Researcher: The target is a DUF3024 domain-containing protein from the unclassified Parcubacteria group. Its surface mixes charged and aromatic side chains, so an antibody must cover greasy patches without burying unpaired charges.

The target sequence is: MDKFIEKIEKKFKVPDRAADKVHMKAEKVHGGYLIYESRLKWDDEKEWIKIEAAKIIFRKNPEKFLIYWKRASGKWEFYAGCRSFASALNIIDKDSHGCFWG

The starting Fv is: VH: QVQLVQSGAEVKKPGSSVKVSCKASGGSFSMFAISWVRQAPGQGLEWMGGISPLLGTANYAQKFQGRVTITADESTSTAYMELSSLRSEDTAVYYCARGVPDGYKGTRRHVHSLQIWGQGTTVTVSS VL: QSALTQPASVSASPGQSITISCTGTSSDIGGYDSVSWYQQHPGKAPKLLIFDVSKRPSGVSHRFSGSKSGNTASLTISGLQAEDEADYYCSSKDSNGELVFGTGTKVTVL

Structure prediction before any mutation:
């Protein structure tokens, strides 16, 4: 039972009317967590696709949470660091610069 | 074969309002953000705002904040743009356009790219 | 804060290549990978040619290519053909979450 995955999926839960077509999901990766959208393809709704949105990397000494976003090139780029996991989720959710959700 | 079909041309007096419709066919309506873009005669393209039918939320360009209202009706697969307090400089062709599918917050990596366009609606404001 | 800057016109003969520039700031083109290019023939709605700086939608000719460097994006049309005569607009997301279009470039095929 991964408590961070549960927190991510609860934080980014889609509206009930969309739940059969799109989910926000998380998976553990090296050093942290990947946040991605799992959704039906828009034009035929027969194929599920994965769209990577954000990555949170945990660091120690001092404890930090590093937030990365995926550029159109496919490369991960550093966005911001913060002191708590909850703050990292709030930063991703707010998306002040339009990096994570499009 | 997704298509956007807009309502017909309108002639309006200054100070009045216009409401343009944009009916989508083919594919899921709720999963697509709809933007409105206008083009005055001989001028370039100007983004007015858009709506996420999935979330029911609209966003407006600062220039139009307070004068434009964008809505969507899922039961008829139709988006609407209403522009109030019309002036002669609002004479333009008004387009609806659809980006890539709407995501978690109504924004997607490609929401700023407008892939499918309506035919345009000419609005003429004259005194 | 206003429109992205494009040259007003560009012309070349069939078979030649042209490049259209689109200049913004670090708050739009320089800050995001969201550049799109549109072709518009007279009386028609715009057609998406390029998105995310350099990607082509299905059905768009490989003659169209996009790139950017710093605050300037470029559209290149190689092997110019008569049907390429049209107006061309760039666009980018900006730091206010708005979509900003360029001033437009008329391409004339000589």
């Amino acid at each position: 039972m991964d408590k961070f995955i549960e927190k991510i999926e609860k934080k980014f839960k889609v509206p009930d009317r969309a739940a059969d077509k799109v989910h926000m999901k998380a998976e553990k990766v090296h050093g942290g967590y990947l946040i991605y959208e799992s959704r039906l393809k828009w034009d035929d709704e027969k194929e599920w696709i994965k769209i990577e949105a954000a990555k949170i990397i945990f660091r120690k000494n001092p404890e930090k949470f590093l937030i990365y976003w995926k550029r159109a090139s496919g490369k991960w780029e550093f966005y911001a660091g913060c002191r708590s996991f909850a703050s990292a989720l709030n930063i991703i959710d707010k998306d002040s610069h339009g990096c994570f959700w499009g | 074969q997704v298509q956007l079909v807009q309502s017909g041309a309108e002639v309006k007096k200054p100070g009045s309002s216009v409401k343009v419709s944009c009916k989508a066919s083919g594919g899921s309506f709720s999963m697509f953000a709809i933007s409105w873009v206008r083009q005055a005669p001989g001028q370039g393209l100007e983004w007015m705002g858009g709506i996420s039918p999935l979330l029911g939320t609209a966003n407006y360009a600062q220039k139009f904040q307070g004068r434009v209202t964008i809505t969507a009706d899922e039961s008829t697969s139709t988006a609407y743009m209403e522009l109030s307090s019309l002036r002669s400089e609002d004479t333009a062709v008004y387009y609806c356009a659809r980006g890539v599918p709407d995501g978690y917050k109504g924004t997607r990596r490609h929401v700023h790219s407008l892939q499918i366009w309506g035919q345009g609606t000419t609005v003429t404001v004259s005194s | 804060q206003s429109a992205l800057t494009q040259p007003a016109s560009v012309s070349a003969s069939p078979g030649q290549s042209i490049t259209i520039s689109c200049t913004g700031t670090s708050s739009d083109i320089g800050g995001y990978d969201s550049v799109s290019w549109y072709q518009q023939h007279p009386g028609k709605a715009p057609k998406l040619l390029i998105f995310d700086v350099s990607k082509r939608p299905s059905g768009v000719s490989h003659r169209f290519s996009g790139s950017k460097s710093g605050n300037t994006a470029s559209l290149t049309i190689s092997g110019l053909q008569a049907e390429d005569e049209a107006d061309y607009y760039c666009s980018s997301k900006d730091s206010n979450g708005e979509l900003v279009f360029g001033t437009g470039t008329k391409v004339t095929v000589l």

Modeller: All structures and binding outcomes here are computed, and none is measured. Numbering is sequential along each chain, with H: marking the antibody's heavy chain and L: its light chain. Unprefixed residues belong to the target.

Researcher: The first step combines H:M31Q and H:F32L in CDR-H1. The starting design has no reliable pose, so neither old residue has contacts to assign. What happens?

Modeller: The pair is predicted to be beneficial and becomes the baseline. H:Gln31 lies against Lys21 and Trp42 and hydrogen-bonds to Arg39, Glu45 and the Leu40 backbone, while H:Leu32 finds no consistent partner. An amide that both donates and accepts plausibly suits this mixed patch, though the two mutations share the credit.

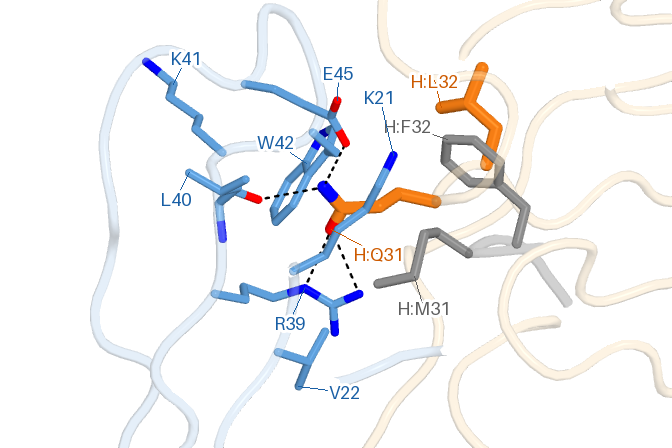
H:M31Q and H:F32L near Lys21, Arg39, Trp42 and Glu45, with old side chains gray, new ones orange and target residues blue. Each close-up shows one of several predicted models, with close polar atoms joined by dashes; the text goes by what most predictions agree on, which may be fewer bonds.

Researcher: What about H:L54D with H:D102I? H:Leu54 in CDR-H2 touches Ala18 and Lys21, and its backbone bonds to Arg17. H:Asp102 in CDR-H3 bonds to Arg39, also through its backbone.

Modeller: The modelled interaction gets weaker, and the pose becomes uncertain. Putting a charge where leucine packs may be costly, but either mutation could be responsible.

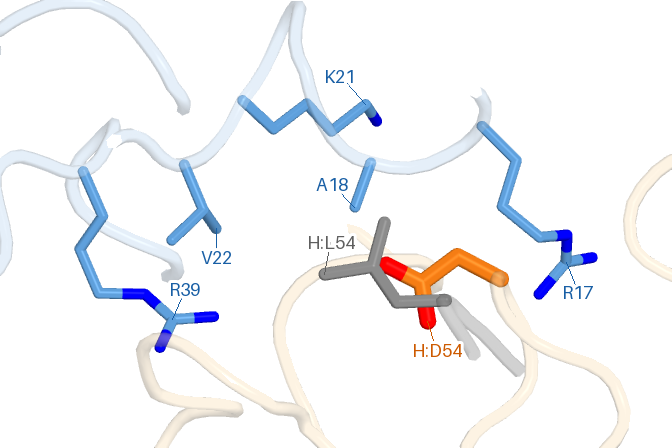
H:L54D overlaid on the earlier pose, near Arg17, Ala18 and Lys21.

Researcher: And H:D102E alone, lengthening the acid whose backbone meets Arg39?

Modeller: It is predicted to be neutral, so the baseline stays. H:Glu102 keeps no lasting target contact, which suggests that the backbone bond is dispensable.

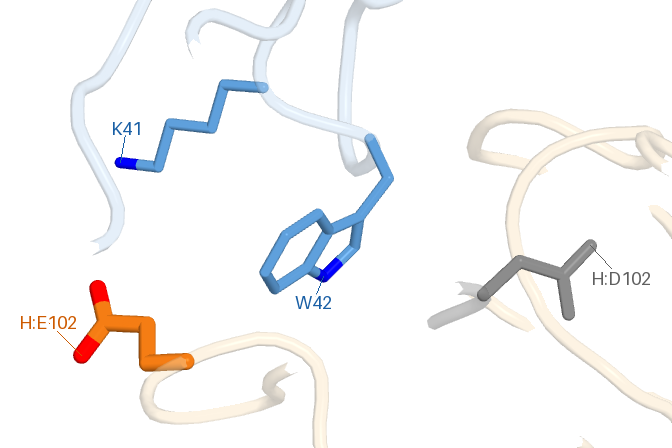
H:D102E near Lys41 and Trp42, with the old binder overlaid on the new pose.

Researcher: H:L54G removes the side chain lying against Ala18 and Lys21. How does it fare?

Modeller: It is predicted to be severely damaging, with no dependable pose. Glycine could still offer a backbone bond to Arg17, so the likelier losses are leucine's packing and its restraint on the loop.

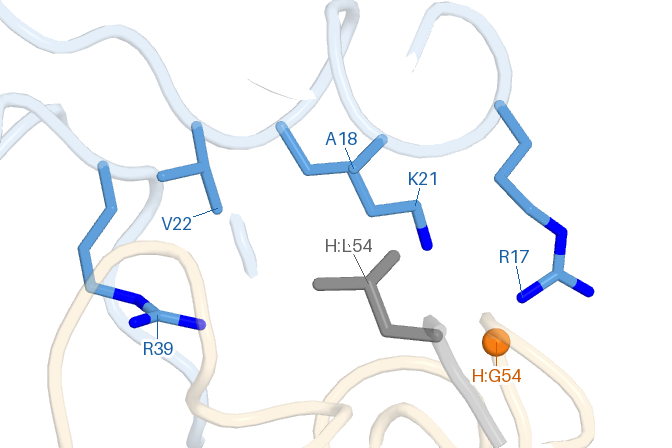
H:L54G overlaid on the earlier pose, near Arg17, Ala18 and Lys21.

Researcher: Next come H:S28T and H:R98Y. H:Ser28 touches Trp42 and Glu45, bonding backbone to backbone with the first and through its hydroxyl with the second. H:Arg98, at the base of CDR-H3, has no regular target partner.

Modeller: This variant is inferior by the score and has no clear placement. Threonine's methyl might crowd a close contact, or tyrosine might disturb the loop's base; the effects cannot be separated.

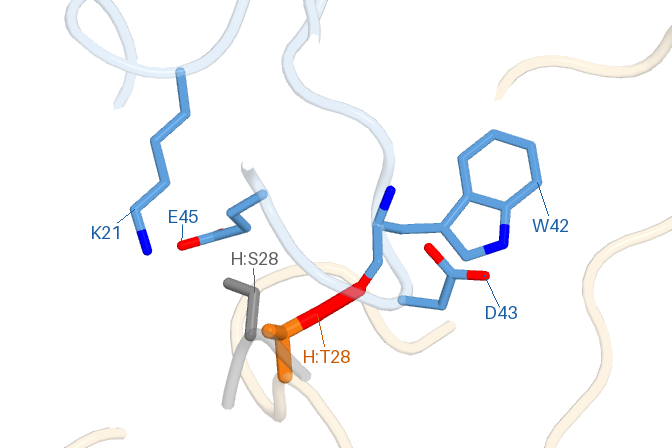
H:S28T near Trp42, Asp43 and Glu45.

Researcher: Does H:D102H change anything, with a ring replacing the acid whose backbone bonds to Arg39?

Modeller: It is predicted to be tolerated, without displacing the baseline. H:His102 only grazes Glu37, Trp101 and Gly102. Apparently the negative charge here is not essential.

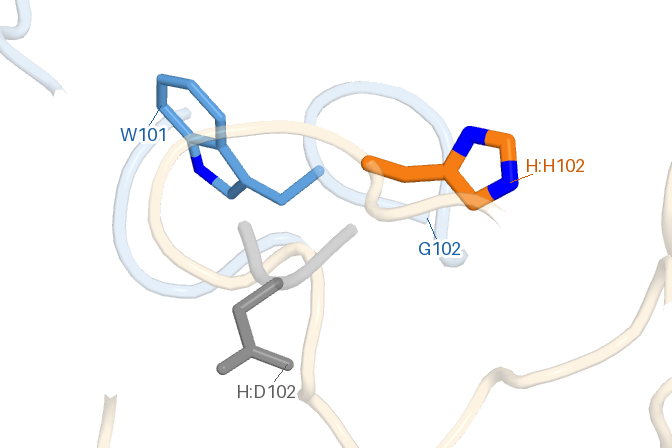
H:D102H near Trp101 and Gly102, with the old binder overlaid on the new pose.

Researcher: H:K105E reverses a charge in CDR-H3, where H:Lys105 forms a salt bridge with Asp93 on a target helix. What is the result?

Modeller: The modelled interaction gets stronger, and the mutation is carried forward. The pose shifts, and the H:Glu105 backbone bonds to Arg39. H:Val2 now meets Trp42, H:Tyr104 meets Ile49, and framework H:Glu74 pairs with Arg17. H:Ser28 loses its packing on Trp42, H:Ser30 its bond to Lys21, and H:Asp102 its bond to Arg39. The gain probably reflects the whole rearrangement, perhaps helped by having an acid near Arg39.

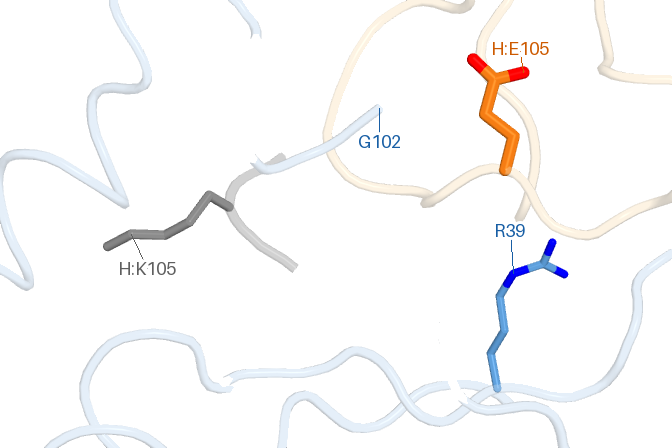
H:K105E near Arg39 and Gly102, with the old binder overlaid on the new pose.

Researcher: In this pose H:Leu32 rests on Trp42. What does H:L32M do?

Modeller: It is computed to be highly unfavorable. Methionine still reaches Trp42, so the contacts do not explain the drop. Leucine's branched, less flexible shape may simply fit better.

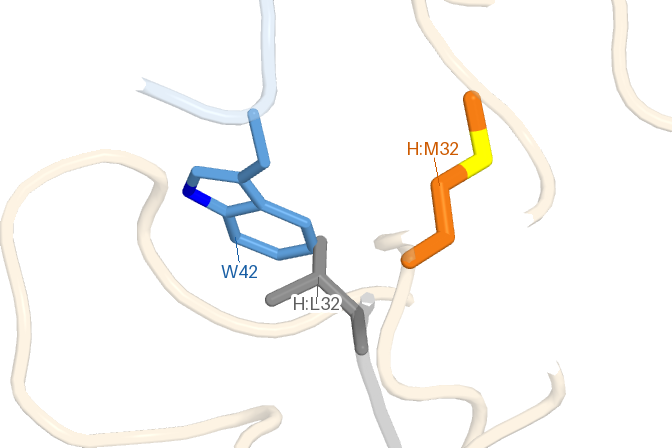
H:L32M beside Trp42.

Researcher: Then there is H:G103W, at a CDR-H3 glycine whose backbone bonds to Arg39.

Modeller: The modelled interaction gets much weaker. The tryptophan merely brushes Trp42, and H:Tyr104 leaves Ile49, although H:Arg109 gains a bond to the Asp95 backbone. The bulky ring probably distorts the loop while burying little.

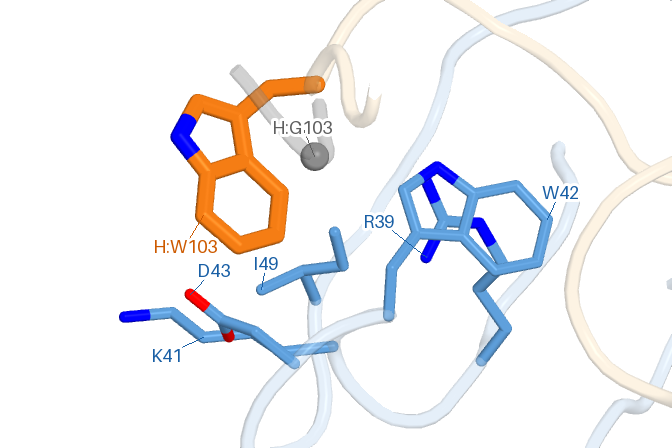
H:G103W near Arg39, Trp42 and Ile49, with the old binder overlaid on the new pose.

Researcher: Consider H:L32F with H:T107G. H:Leu32 contacts Trp42, while H:Thr107 sits against Glu37 on a target strand, bonding to it through both backbone and hydroxyl.

Modeller: Together they are predicted to be strongly deleterious, leaving no trustworthy pose. Glycine removes a hydroxyl suited to the carboxylate, and phenylalanine alters a position already sensitive to methionine. Either could account for the loss.

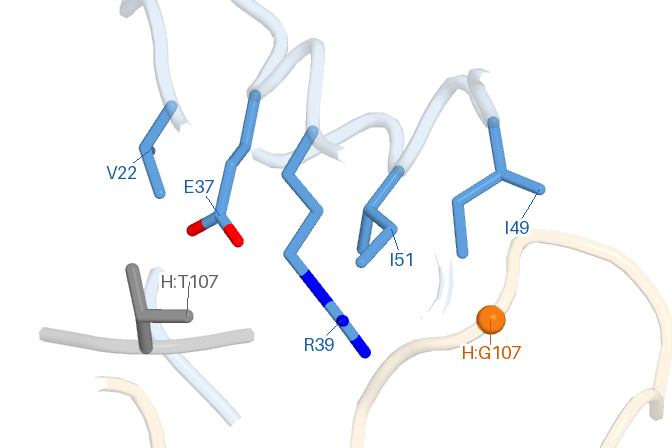
H:T107G overlaid on the earlier pose, near Val22, Glu37 and Arg39.

Researcher: How about H:R109S with L:D52N? H:Arg109 lies against Trp101, and L:Asp52 in CDR-L2 against Ala72.

Modeller: The combination is predicted to be advantageous, and both enter the baseline. H:Ser109 nestles against Gly102, the target's last residue, and bonds to its backbone. L:Asn52 stays on Ala72. H:Arg108 gains a bond to the Asp93 backbone, and L:Asp33 gains one to Ser73. A smaller side chain may let CDR-H3 settle closer, but the light-chain change could matter too.

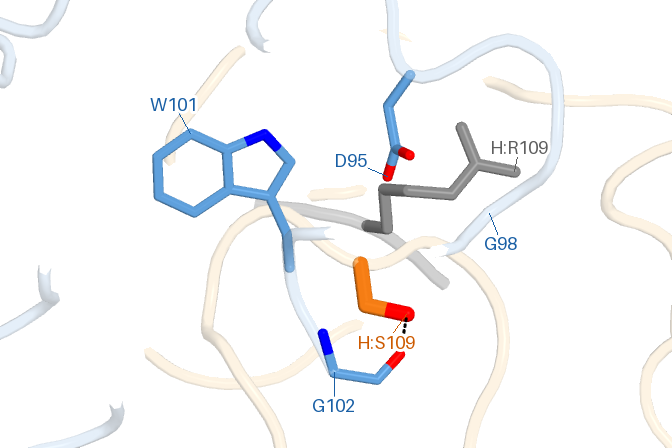
H:R109S near Asp95, Trp101 and Gly102.

Researcher: H:Gly106 makes a backbone-to-backbone hydrogen bond with Trp101. What follows from H:G106H?

Modeller: It is predicted to be neutral and is not kept. Histidine bonds to Glu37 and the backbones of Glu52 and Phe100, and contacts Ile51, Ala53 and Trp101. H:Thr107 gains Val22 and L:Asp33 bonds to the Ala72 backbone, but H:Glu74 stops packing on Arg17, L:Gly31 loses Arg71, and L:Tyr32 trades Trp69 for His97. The gains and losses seem to cancel.

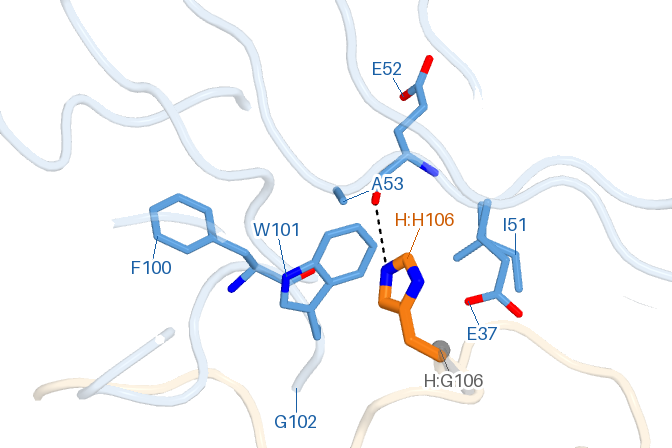
H:G106H among Glu37, Ile51, Phe100 and Trp101.

Researcher: H:Leu54 now covers Val14 and Pro15, with its backbone still bonded to Arg17. What about H:L54F?

Modeller: It is far inferior by the score, and the pose is no longer well defined. Since glycine also fares badly, this target loop seems to favor a medium aliphatic side chain, and greasiness alone is not enough.

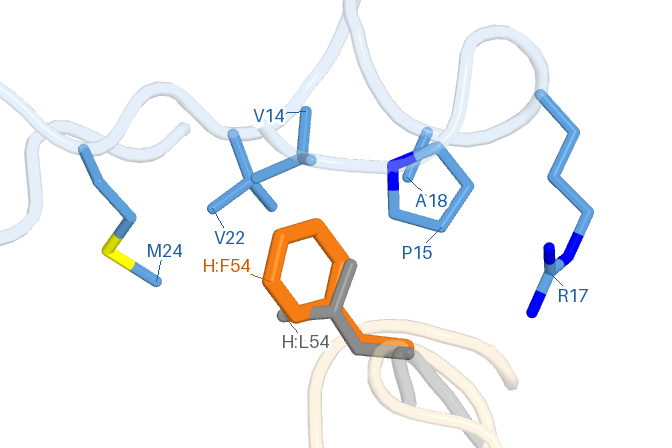
H:L54F overlaid on the earlier pose, near Val14, Pro15 and Arg17.

Researcher: Another step pairs H:S109L with L:S95Q. H:Ser109 touches and bonds to Gly102, while L:Ser95 in CDR-L3 skims Ser96 and His97.

Modeller: That is computed to be very unfavorable. Leucine still touches Gly102 but cannot make the hydroxyl's bond, and glutamine only skims Ser96. Farther off, H:Leu54 slips from Val14 and Pro15 to Ala18, and H:Glu74 loses its packing on Arg17. The missing hydroxyl is a plausible cause, though it is not isolated.

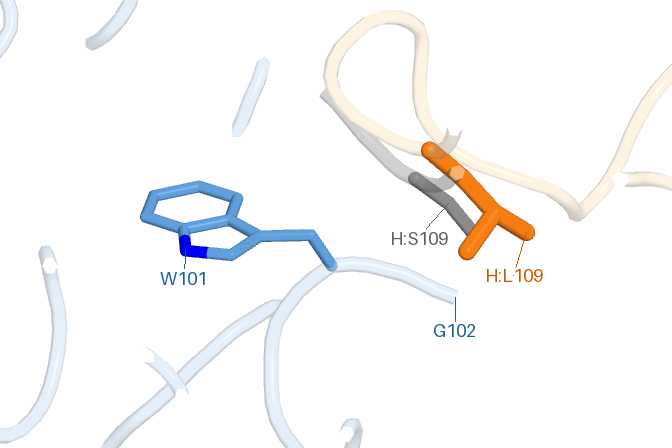
H:S109L beside Trp101 and Gly102.

Researcher: And H:Y104K with H:R108V? H:Tyr104 covers Ile49 and Ile51. H:Arg108 lies along Phe12, Met24 and Trp101, and holds Asp93 by a salt bridge and a bond to its backbone.

Modeller: The pair is predicted to be heavily damaging, and no convincing pose remains. Lysine likely suits the isoleucines poorly, while valine lacks arginine's reach and charge. Their separate costs are unknown.

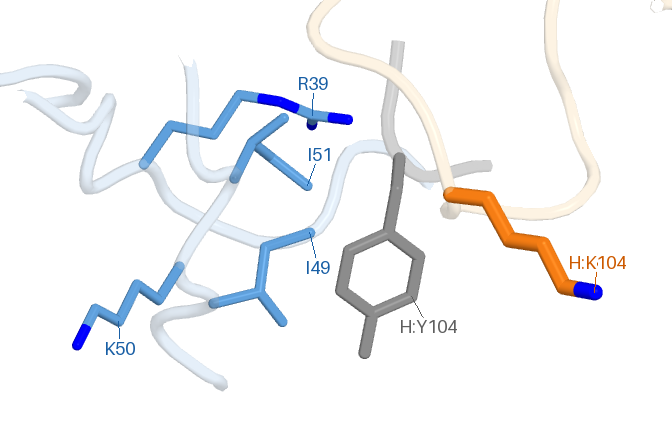
H:Y104K near Arg39, Ile49 and Ile51.

Researcher: What happens with H:P53K and L:G97Q? The H:Pro53 backbone bonds to Arg17, and L:Gly97 in CDR-L3 has no settled contact.

Modeller: The modelled interaction gets far weaker, with no reliable placement. Lysine may loosen CDR-H2 and repel Arg17, but the glutamine cannot be excluded as a cause.

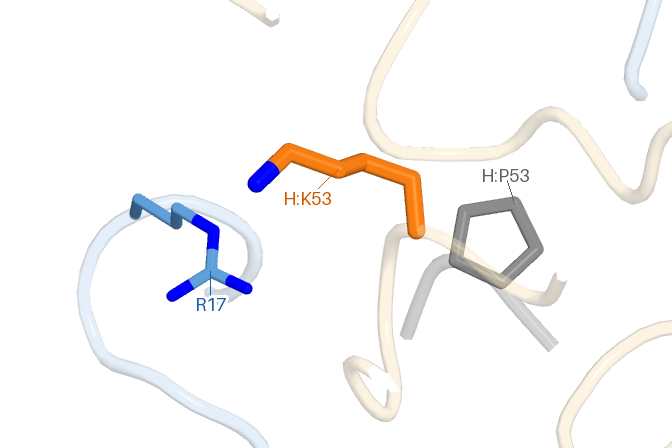
H:P53K beside Arg17.

Researcher: L:G97P changes that same unengaged glycine by itself. How does it compare?

Modeller: It is superior by the score and becomes the baseline. Proline rests against His97 and Gly98 in a target loop. Its ring probably adds contact surface while stiffening CDR-L3.

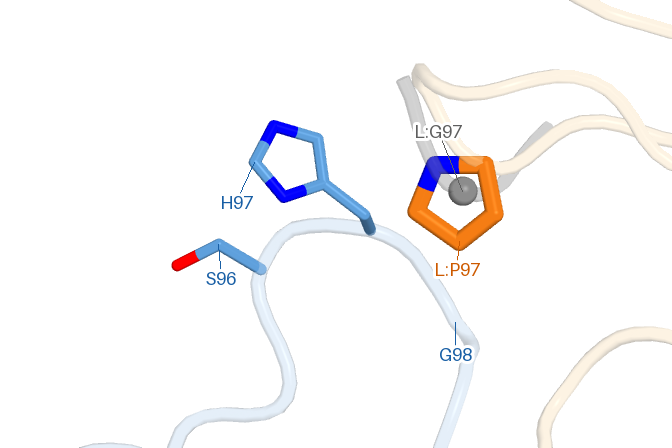
L:G97P near Ser96, His97 and Gly98.

Researcher: Which design is best overall?

Modeller: The one carrying H:M31Q, H:F32L, H:K105E, H:R109S, L:D52N and L:G97P. It is far superior to the start by the score, and its predicted interface is confident.

Its sequence is: VH: QVQLVQSGAEVKKPGSSVKVSCKASGGSFSQLAISWVRQAPGQGLEWMGGISPLLGTANYAQKFQGRVTITADESTSTAYMELSSLRSEDTAVYYCARGVPDGYEGTRSHVHSLQIWGQGTTVTVSS VL: QSALTQPASVSASPGQSITISCTGTSSDIGGYDSVSWYQQHPGKAPKLLIFNVSKRPSGVSHRFSGSKSGNTASLTISGLQAEDEADYYCSSKDSNPELVFGTGTKVTVL

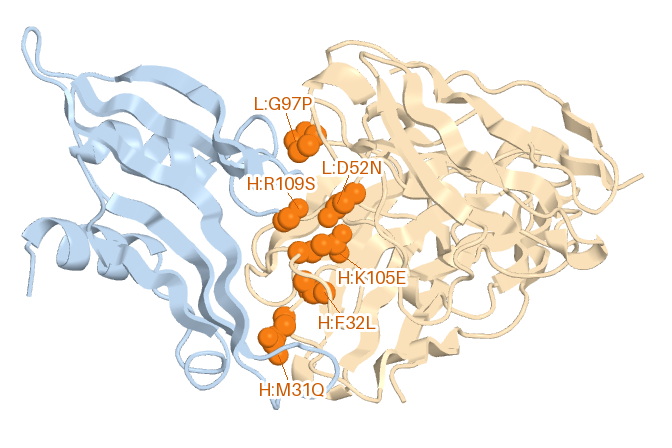
The final complex, with the target pale blue, the binder pale orange and side chains that differ from the start as orange spheres.

Researcher: So what does this target want from a binder?

Modeller: The predictions favor surrounding Trp42 with H:Val2, H:Gln31, H:Leu32, H:Arg98 and H:Pro101, and meeting the Pro15 and Arg17 loop with H:Pro53, H:Leu54 and acidic H:Glu74. The leucines at H:32 and H:54 outperform every replacement tried.

In CDR-H3 they favor glycine at H:103, an aromatic at H:104 against Ile49, glutamate over lysine at H:105, a hydroxyl at H:107 for Glu37, arginine at H:108 reaching Trp101 and Asp93, and a small polar residue at H:109 for Gly102. Support for H:53, H:104 and H:107 through H:109 comes only from contacts and paired mutations. On the light chain, L:Tyr32 covers Trp69, L:Asp33 pairs with Arg71, and proline at L:97 suits His97 and Gly98.

Some variation is tolerated at H:102 and H:106. The predictions argue against bulk at H:103, against removing side chains that both pack and hydrogen-bond, and against assuming that a similar hydrophobic residue will fit where leucine does.